The chemical problem at this site on the heme-degrading monooxygenase HmoA, from Pseudomonadota, is that greasy and charged side chains share one surface. A binder has to cover the first kind without cutting the second off from water or a polar partner.

The target sequence is: MTEPSDNSRIYRLDKFVVPNPARGEFLARVRETHQLLKELPGFIRDFLMERSHTDDSFILVTLVEWQDEESIRNARAAVMDMHRKTEFDTREILARLGIEADIGNYRIAGD

The starting design, a 63-residue minibinder, is: QSEKAIKQLEKMMSKMMKEARELERELEKEGNDEEKKEKIKEKLESYLIVLFQLENLFGEENQ

Co-folded model of the target and the binder:
């Protein structure tokens, strides 16, 4: 059975520059998160990838493939409901700690 | 099943935020023990990455 061509797929790609000593903690926390994501409607698969960067750091890339934009929107709504009550600014703290992050949602380039 | 996973994510986020606040406070108070400070920092960093991912999971309002 052939899967249909999938211009609707959304790929969430996150890239972090991570200090080497923190690798174990980071991977453990990301894996826990991805185990929960696997149970959400529209989750297709994920990849956790890494490469060396400097003598003191590595790059972690996480990729989650979602069936379509509606699936990602439904999952987002649930997360956003939790977020309304948070006063914790993780972006500011990550920046203060010098952790670089680049995140985004992507489509297959191919209109 | 998906309701259960969503509730588990909420619980995990709430717990991590509480622990991250405690770790941040602990890091502020820790004086000269560099080894202990580094361990606290490693845990704090791991929680912050996951919290950041979840806060921006879908990026609908790009900021």
């Amino acid at each position: 059975m052939t899967e249909p061509s999938d211009n609707s797929r959304i790929y969430r790609l996150d890239k972090f520059v991570v200090p080497n000593p923190a690798r174990g903690e980071f991977l453990a926390r990301v894996r826990e998160t991805h185990q929960l994501l696997k149970e959400l409607p529209g989750f297709i698969r994920d990849f956790l990838m890494e490469r060396s960067h400097t003598d003191d750091s590595f790059i972690l890339v996480t990729l989650v493939e979602w069936q379509d934009e509606e699936s990602i929107r439904n999952a987002r709504a649930a997360v956003m409901d939790m977020h309304r009550k948070t006063e914790f600014d993780t972006r500011e703290i990550l920046a203060r700690l010098g952790i670089e992050a680049d995140i985004g949602n992507y489509r297959i380039a191919g209109d | 099943q998906s309701e259960k996973a969503i509730k588990q994510l909420e619980k995990m986020m709430s717990k991590m935020m509480k622990e991250a606040r405690e770790l941040e406070r602990e890091l502020e108070k820790e004086g000269n023990d560099e080894e202990k400070k580094e361990k606290i920092k490693e845990k704090l960093e791991s929680y912050l990455i996951v919290l950041f991912q979840l806060e921006n999971l879908f990026g609908e309002e790009n900021q």

All structures and binding effects here are computed, not measured. Each trial edits the binder and is compared with the baseline, meaning the best design so far.

Trial 1 changes I to L at position 49. With leucine in place, the target is predicted to be engaged better than by the starting design. The start has no reliable bound arrangement, whereas L49, on helix 2, settles among target F16, F26, L94 and I99. Moving the branch away from the backbone plausibly fits this hydrophobic pocket better. The edit is kept.

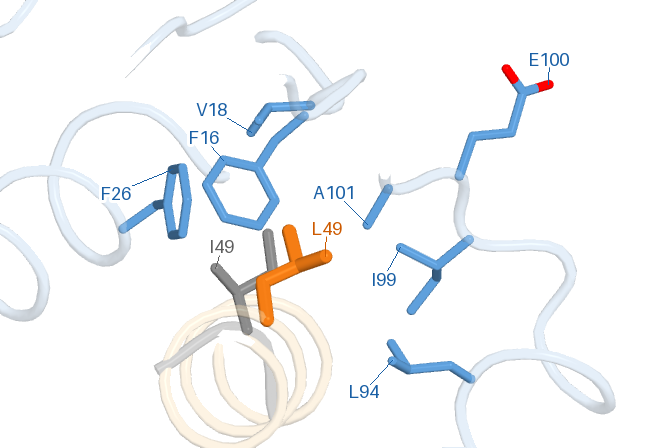
I to L at position 49 near target F16, F26, L94 and I99, with the old side chain gray, the new one orange and target residues blue. Only one of the repeated predictions is pictured each time, with dashes for its possible hydrogen bonds; some don't hold up in repeat predictions, and the text doesn't count them.

Trial 2 combines M to K at position 17, E to I at 45 and L to M at 57. Predicted binding improves. On helix 1, K17 replaces simple contact with target T86 by hydrogen bonds to it and H83. On helix 2, I45 adds target P19 to I99, while M57 keeps target L37, gains A75 and loses a backbone hydrogen bond to R12. Removing a charge beside nonpolar residues may help, but no edit is isolated. All three carry forward.

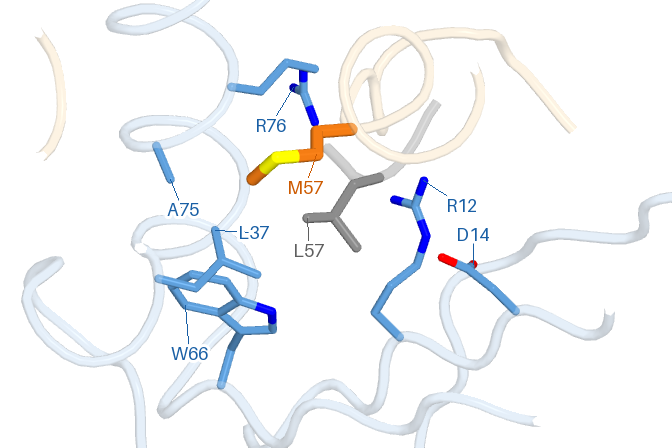
L to M at position 57, with target R12, L37 and A75.

Trial 3 changes E to G at position 42, in helix 2. On this prediction, binding would be about the same. Glutamate rests against target P21 and A22, while glycine only grazes A22. Contacts gained elsewhere may offset that loss. The baseline stays.

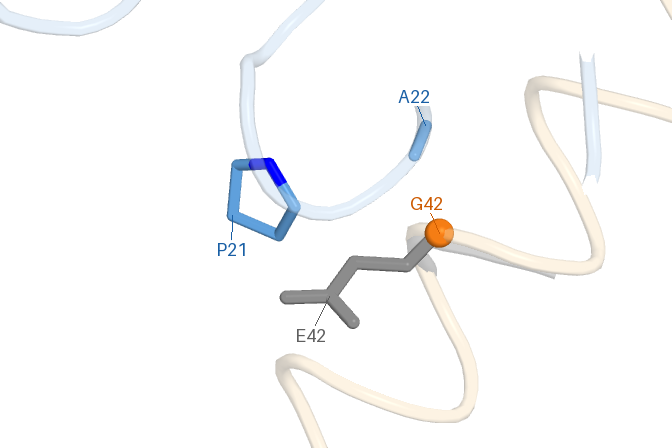
E to G at position 42, with target P21 and A22.

Trial 4 changes E to A at position 42. With alanine there, the modelled engagement is better than the baseline's. It retains contact with target P21 and A22, and binder F58 gains target L37. Alanine probably suits this small nonpolar patch by covering it without a charge, and it favors a helix more than glycine does. It is kept.

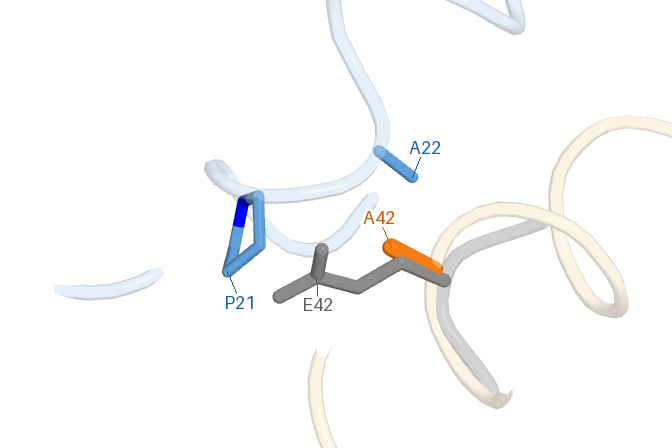
E to A at position 42, with target P21 and A22.

Trial 5 pairs V to T at position 50 with L to Y at 51, both in helix 2. The prediction is improved binding. T50 keeps target R29 but leaves F26. Where leucine only brushed target F88 and T90, Y51 lies against both and hydrogen-bonds to target H83. The ring's reach is a plausible cause, though the edits are not separated. Both are kept.

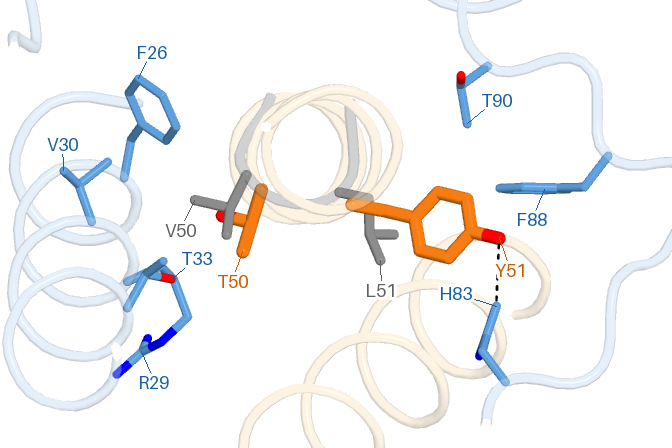
V to T at position 50 and L to Y at 51, with target R29, H83, F88 and T90.

Trial 6 changes Q to V at position 8, in helix 1. On this prediction, binding would be weaker. Either residue touches target L36, but binder S46 and Y47 lose contacts with target A22 and E25, respectively. The local contact does not explain the result, though valine's lower helix propensity might. The edit is dropped.

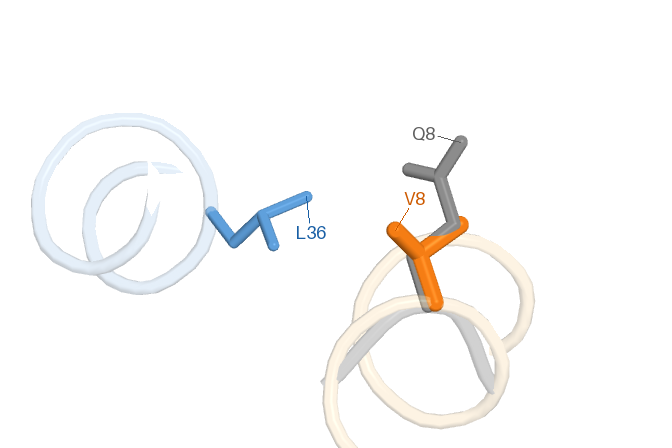
Q to V at position 8, with target L36.

Trial 7 makes R to S at position 21 and L to F at 49. With these in place, the target is predicted to be engaged less well. On helix 1, serine loses arginine's hydrogen bond to target T86 and scarcely reaches F88. F49 keeps leucine's partners and adds target V17 and V18. Crowding in the pocket or the lost bond could be responsible. Neither edit is kept.

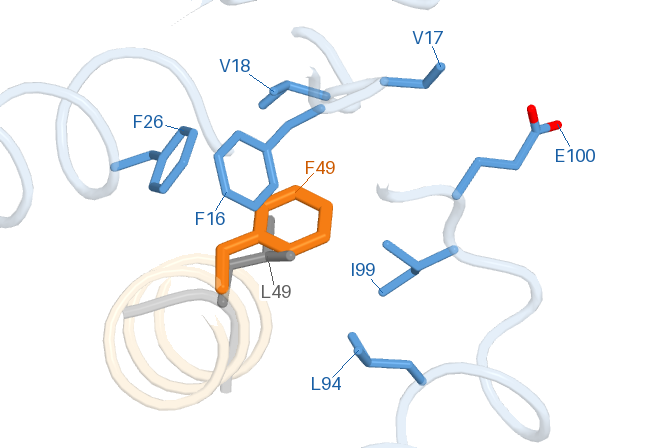
L to F at position 49, with target F16, V17, V18 and F26.

Trial 8 changes K to R at position 43. Predicted binding is essentially unchanged. Neither side chain makes lasting contact with the target from this helix 2 position, and the charge is conserved, so the baseline stands.

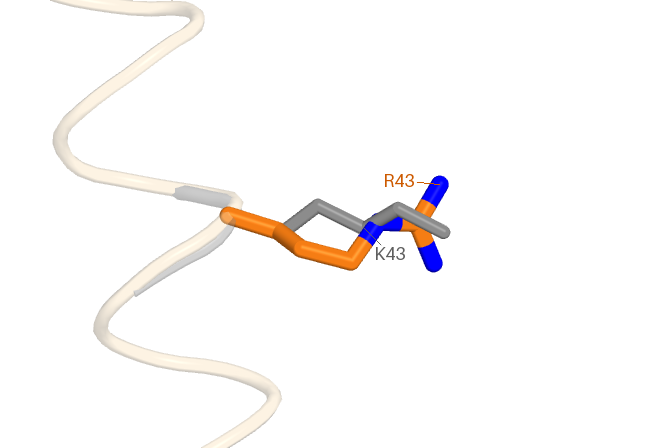
K to R at position 43, with no target residue near enough to draw.

Trial 9 makes T to W at position 50, F to W at 52 and F to Y at 58. On this prediction, binding would be far weaker. W50 spreads from target R29 to F26, V30 and T33, but W52, also on helix 2, loses target I103. Y58, in the loop after that helix, loses target L37 and gains a backbone hydrogen bond to R76. Enlarging three interface residues together may overfill the site. All are discarded.

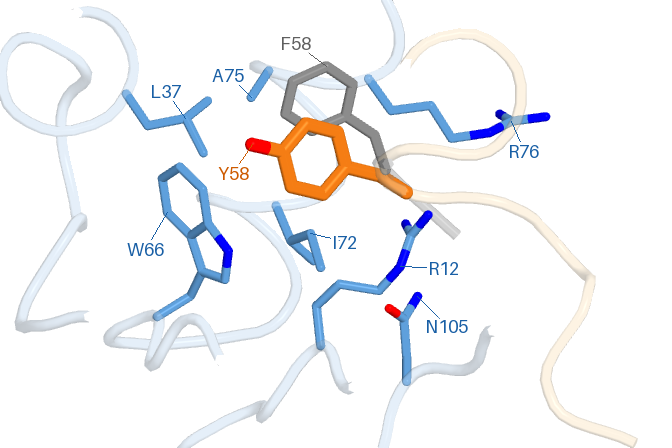
F to Y at position 58, with target L37, W66, I72 and R76.

Trial 10 changes E to F at position 10, in helix 1. With the ring in place, the target is expected to be engaged about as well as before. Contact with target M82 and H83 persists, but the hydrogen bond to H83 goes, perhaps balanced by nonpolar burial. The baseline keeps E10.

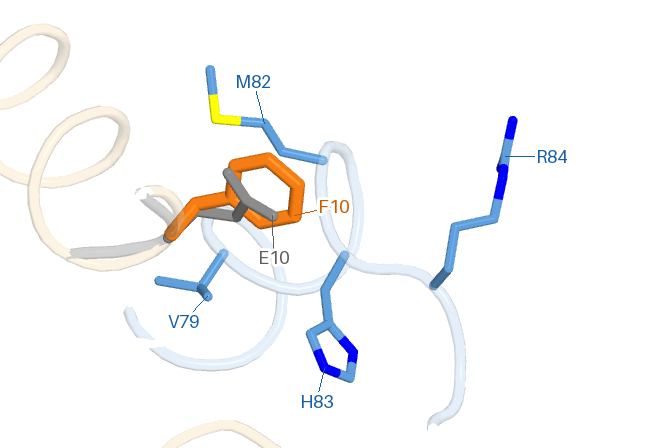
E to F at position 10, with target M82 and H83.

Trial 11 pairs M to Y at position 12 with E to L at 60. Computed binding stays level. On helix 1, Y12 keeps target E32, hydrogen-bonds to it and R29, and reaches L36. In the loop, glutamate hardly met target R76 and K85, whereas L60 lies against target E69, I72 and R73. Binder K17 loses its hydrogen bond to target T86, which may offset these gains. Neither edit is adopted here.

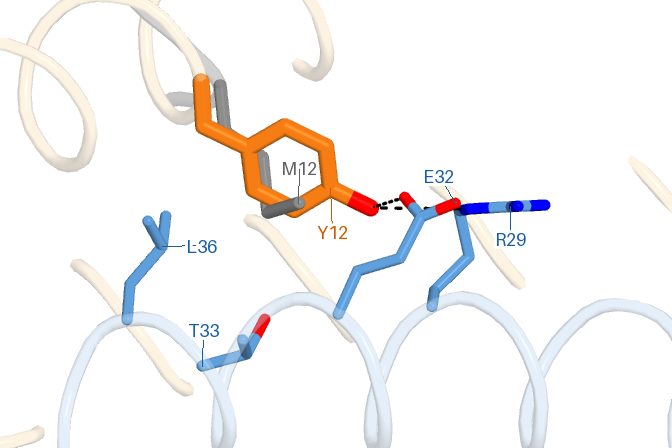
M to Y at position 12, with target R29, E32 and L36.

Trial 12 makes S to M at position 2, I to A at 6 and Q to R at 8, all in helix 1. On this prediction, binding would be little different. M2 extends from target P41 to N74, A75 and A78, and R8 adds a salt bridge with target E39. The smaller A6 gives up target L40 and M82. Gains and losses seem to cancel, and the baseline stays.

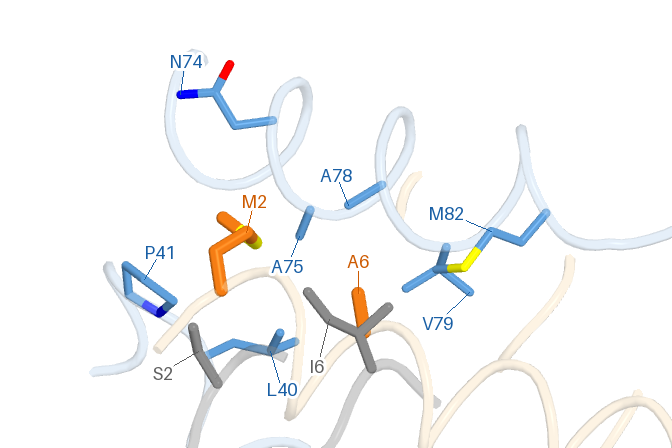
I to A at position 6 and S to M at 2, with target L40, P41, A78 and V79.

Trial 13 makes K to Q at position 17, F to E at 52 and F to V at 58. With these in place, predicted engagement is far worse. Q17 keeps target T86 and F88 but loses a hydrogen bond to the R84 backbone. E52 forms a salt bridge with target R91 and a hydrogen bond to T90, yet leaves L94 and A101. V58 loses target L37, W66 and A75. Stripping two rings from hydrophobic surroundings is the likely cost. The set is dropped.

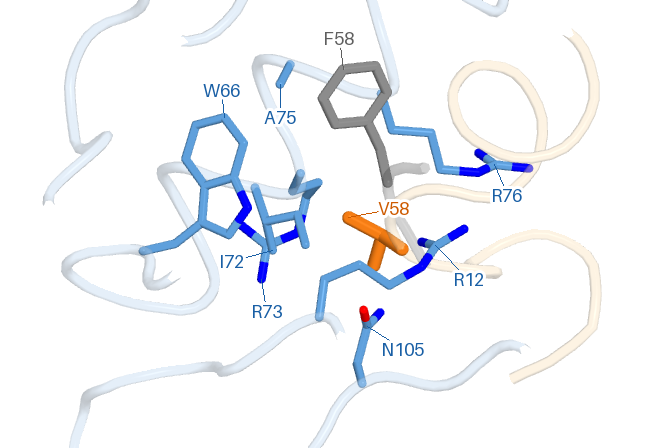
F to V at position 58, with target W66, I72, A75 and R76.

Trial 14 makes S to M at position 2, N to T at 56 and E to L at 60. Predicted binding improves. M2 touches only target P41, as serine did. Near the end of helix 2, T56 keeps target I103 and the backbone hydrogen bond to R12, and adds a side-chain bond to that arginine. L60 again meets target E69, I72 and R73. Since M2 and L60 appeared in neutral combinations, T56 is a tempting explanation, but their companion edits differed. All three are kept.

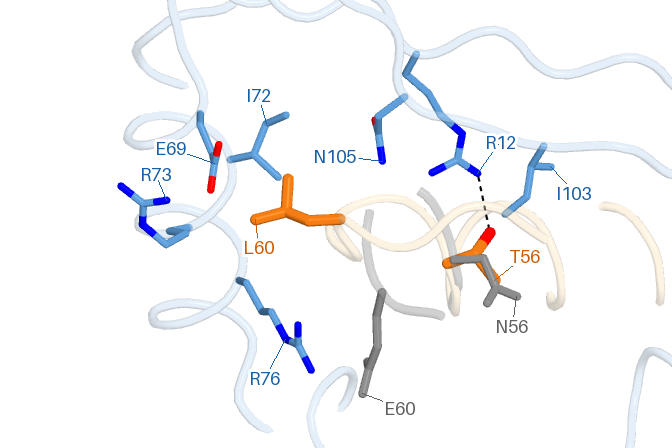
N to T at position 56 and E to L at 60, with target R12, E69, I72, R73 and I103.

Trial 15 makes R to Y at position 21, A to F at 42 and S to W at 46. On this prediction, binding would be much weaker. Y21 retains target F88, and F42 trades target A22 for P19. On helix 2, W46 touches more surface but forfeits serine's hydrogen bonds to the backbone of target A22 and F26. The added bulk probably holds the helices apart. None is kept.

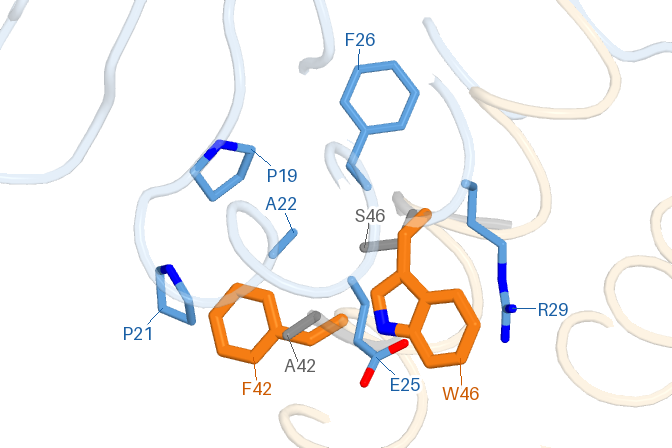
S to W at position 46 and A to F at 42, with target P21, A22, E25 and F26.

Trial 16 combines I to A at position 6, E to F at 10 and M to Y at 12. With these in place, modelled engagement roughly matches the baseline's. A6 loses target L40 and V79, F10 reaches target M82 and H83, and Y12 hydrogen-bonds to target E32 and the R29 backbone. Helix 1 appears to exchange contacts without net benefit, so the baseline stands.

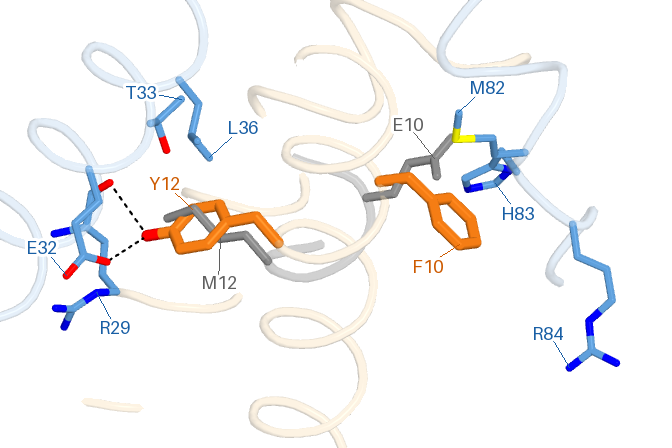
M to Y at position 12 and E to F at 10, with target R29, E32, M82 and H83.

Trial 17 makes A to K at position 42, L to H at 48 and G to P at 59. Predicted binding falls sharply, and the binder can no longer be placed reliably. Previously, A42 met target P21 and A22, L48 on helix 2 sat among target F88, I93 and L94, and the loop backbone at G59 bonded to target N105. Burying a polar histidine, restricting the loop or adding a long charged side chain could each hurt. All are discarded.

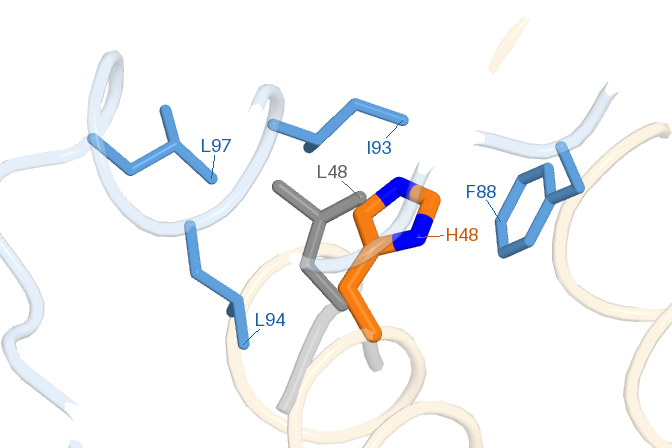
L to H at position 48, with target F88, I93, L94 and L97.

Trial 18 pairs I to A at position 6 with L to I at 9. On this prediction, binding would hardly change. A6 releases target L40, while I9, a helical turn away, adds target L40 and V79 to L36. One residue may be covering for the other. The baseline stays.

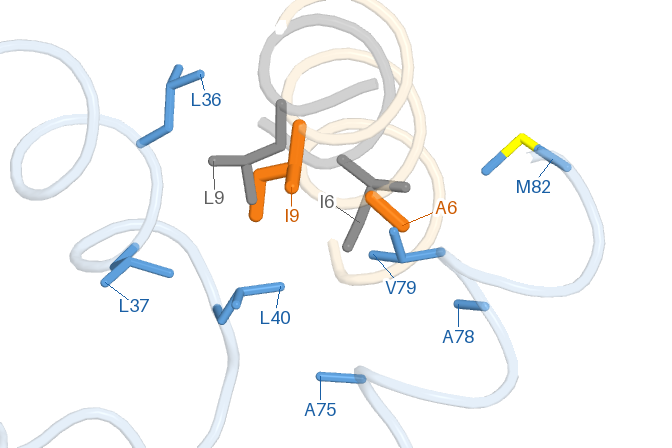
L to I at position 9 and I to A at 6, with target L36, L40 and V79.

Trial 19 makes E to Q at position 10 and E to D at 24, both in helix 1. With these in place, the target is predicted to be engaged about equally well. Glutamate at 10 made only glancing contact, whereas Q10 bonds to the backbone of target A78 and touches M82. D24 preserves the salt bridge with target R96 and adds I93. Hydrogen bonds lost by binder S46 and Y47 may cancel the gains. Neither edit is kept.

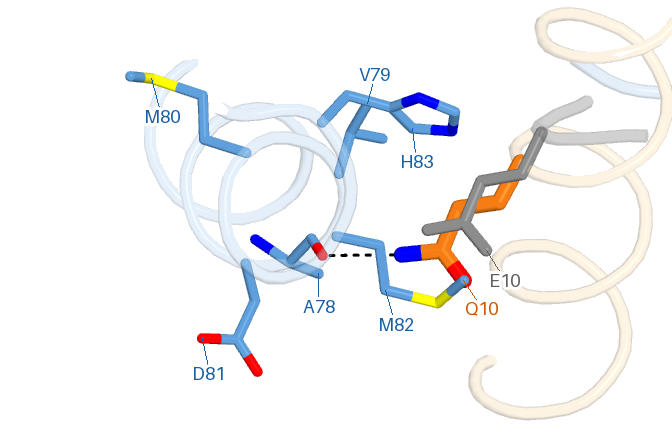
E to Q at position 10, with target A78, V79 and M82.

The best design is the one from trial 14, predicted to bind far better than the start. It carries M2, K17, A42, I45, L49, T50, Y51, T56, M57 and L60.

Its sequence is: QMEKAIKQLEKMMSKMKKEARELERELEKEGNDEEKKEKIKAKLISYLLTYFQLETMFGLENQ

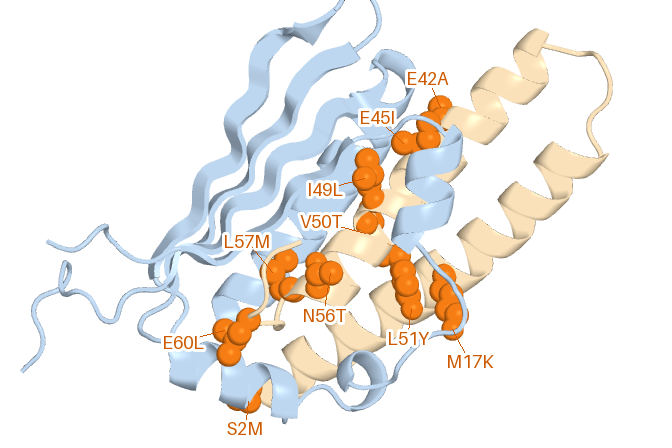
The final complex, with the target pale blue, the binder pale orange and side chains that differ from the start as orange spheres.

The predictions favor an interface carried by helix 2 and the following loop. The clearest evidence, from single edits, supports leucine at 49 in the pocket of target F16, F26, L94 and I99, and alanine at 42 against target P21 and A22. Combined edits suggest aliphatic residues at 45 and 48, tyrosine at 51, and phenylalanines at 52 and 58, facing target L94 and W66 respectively. They also point to small polar residues at 46, 50 and 56, the last bonding to target R12, and to glycine at 59.

Helix 1 tolerates more variety, especially at 6, 10 and 12, although valine at 8 weakens predicted binding. The predictions argue against crowding helix 2 with larger rings, putting polar groups in place of its hydrophobic anchors, or stiffening the loop with proline, though each of these warnings rests on edits made together.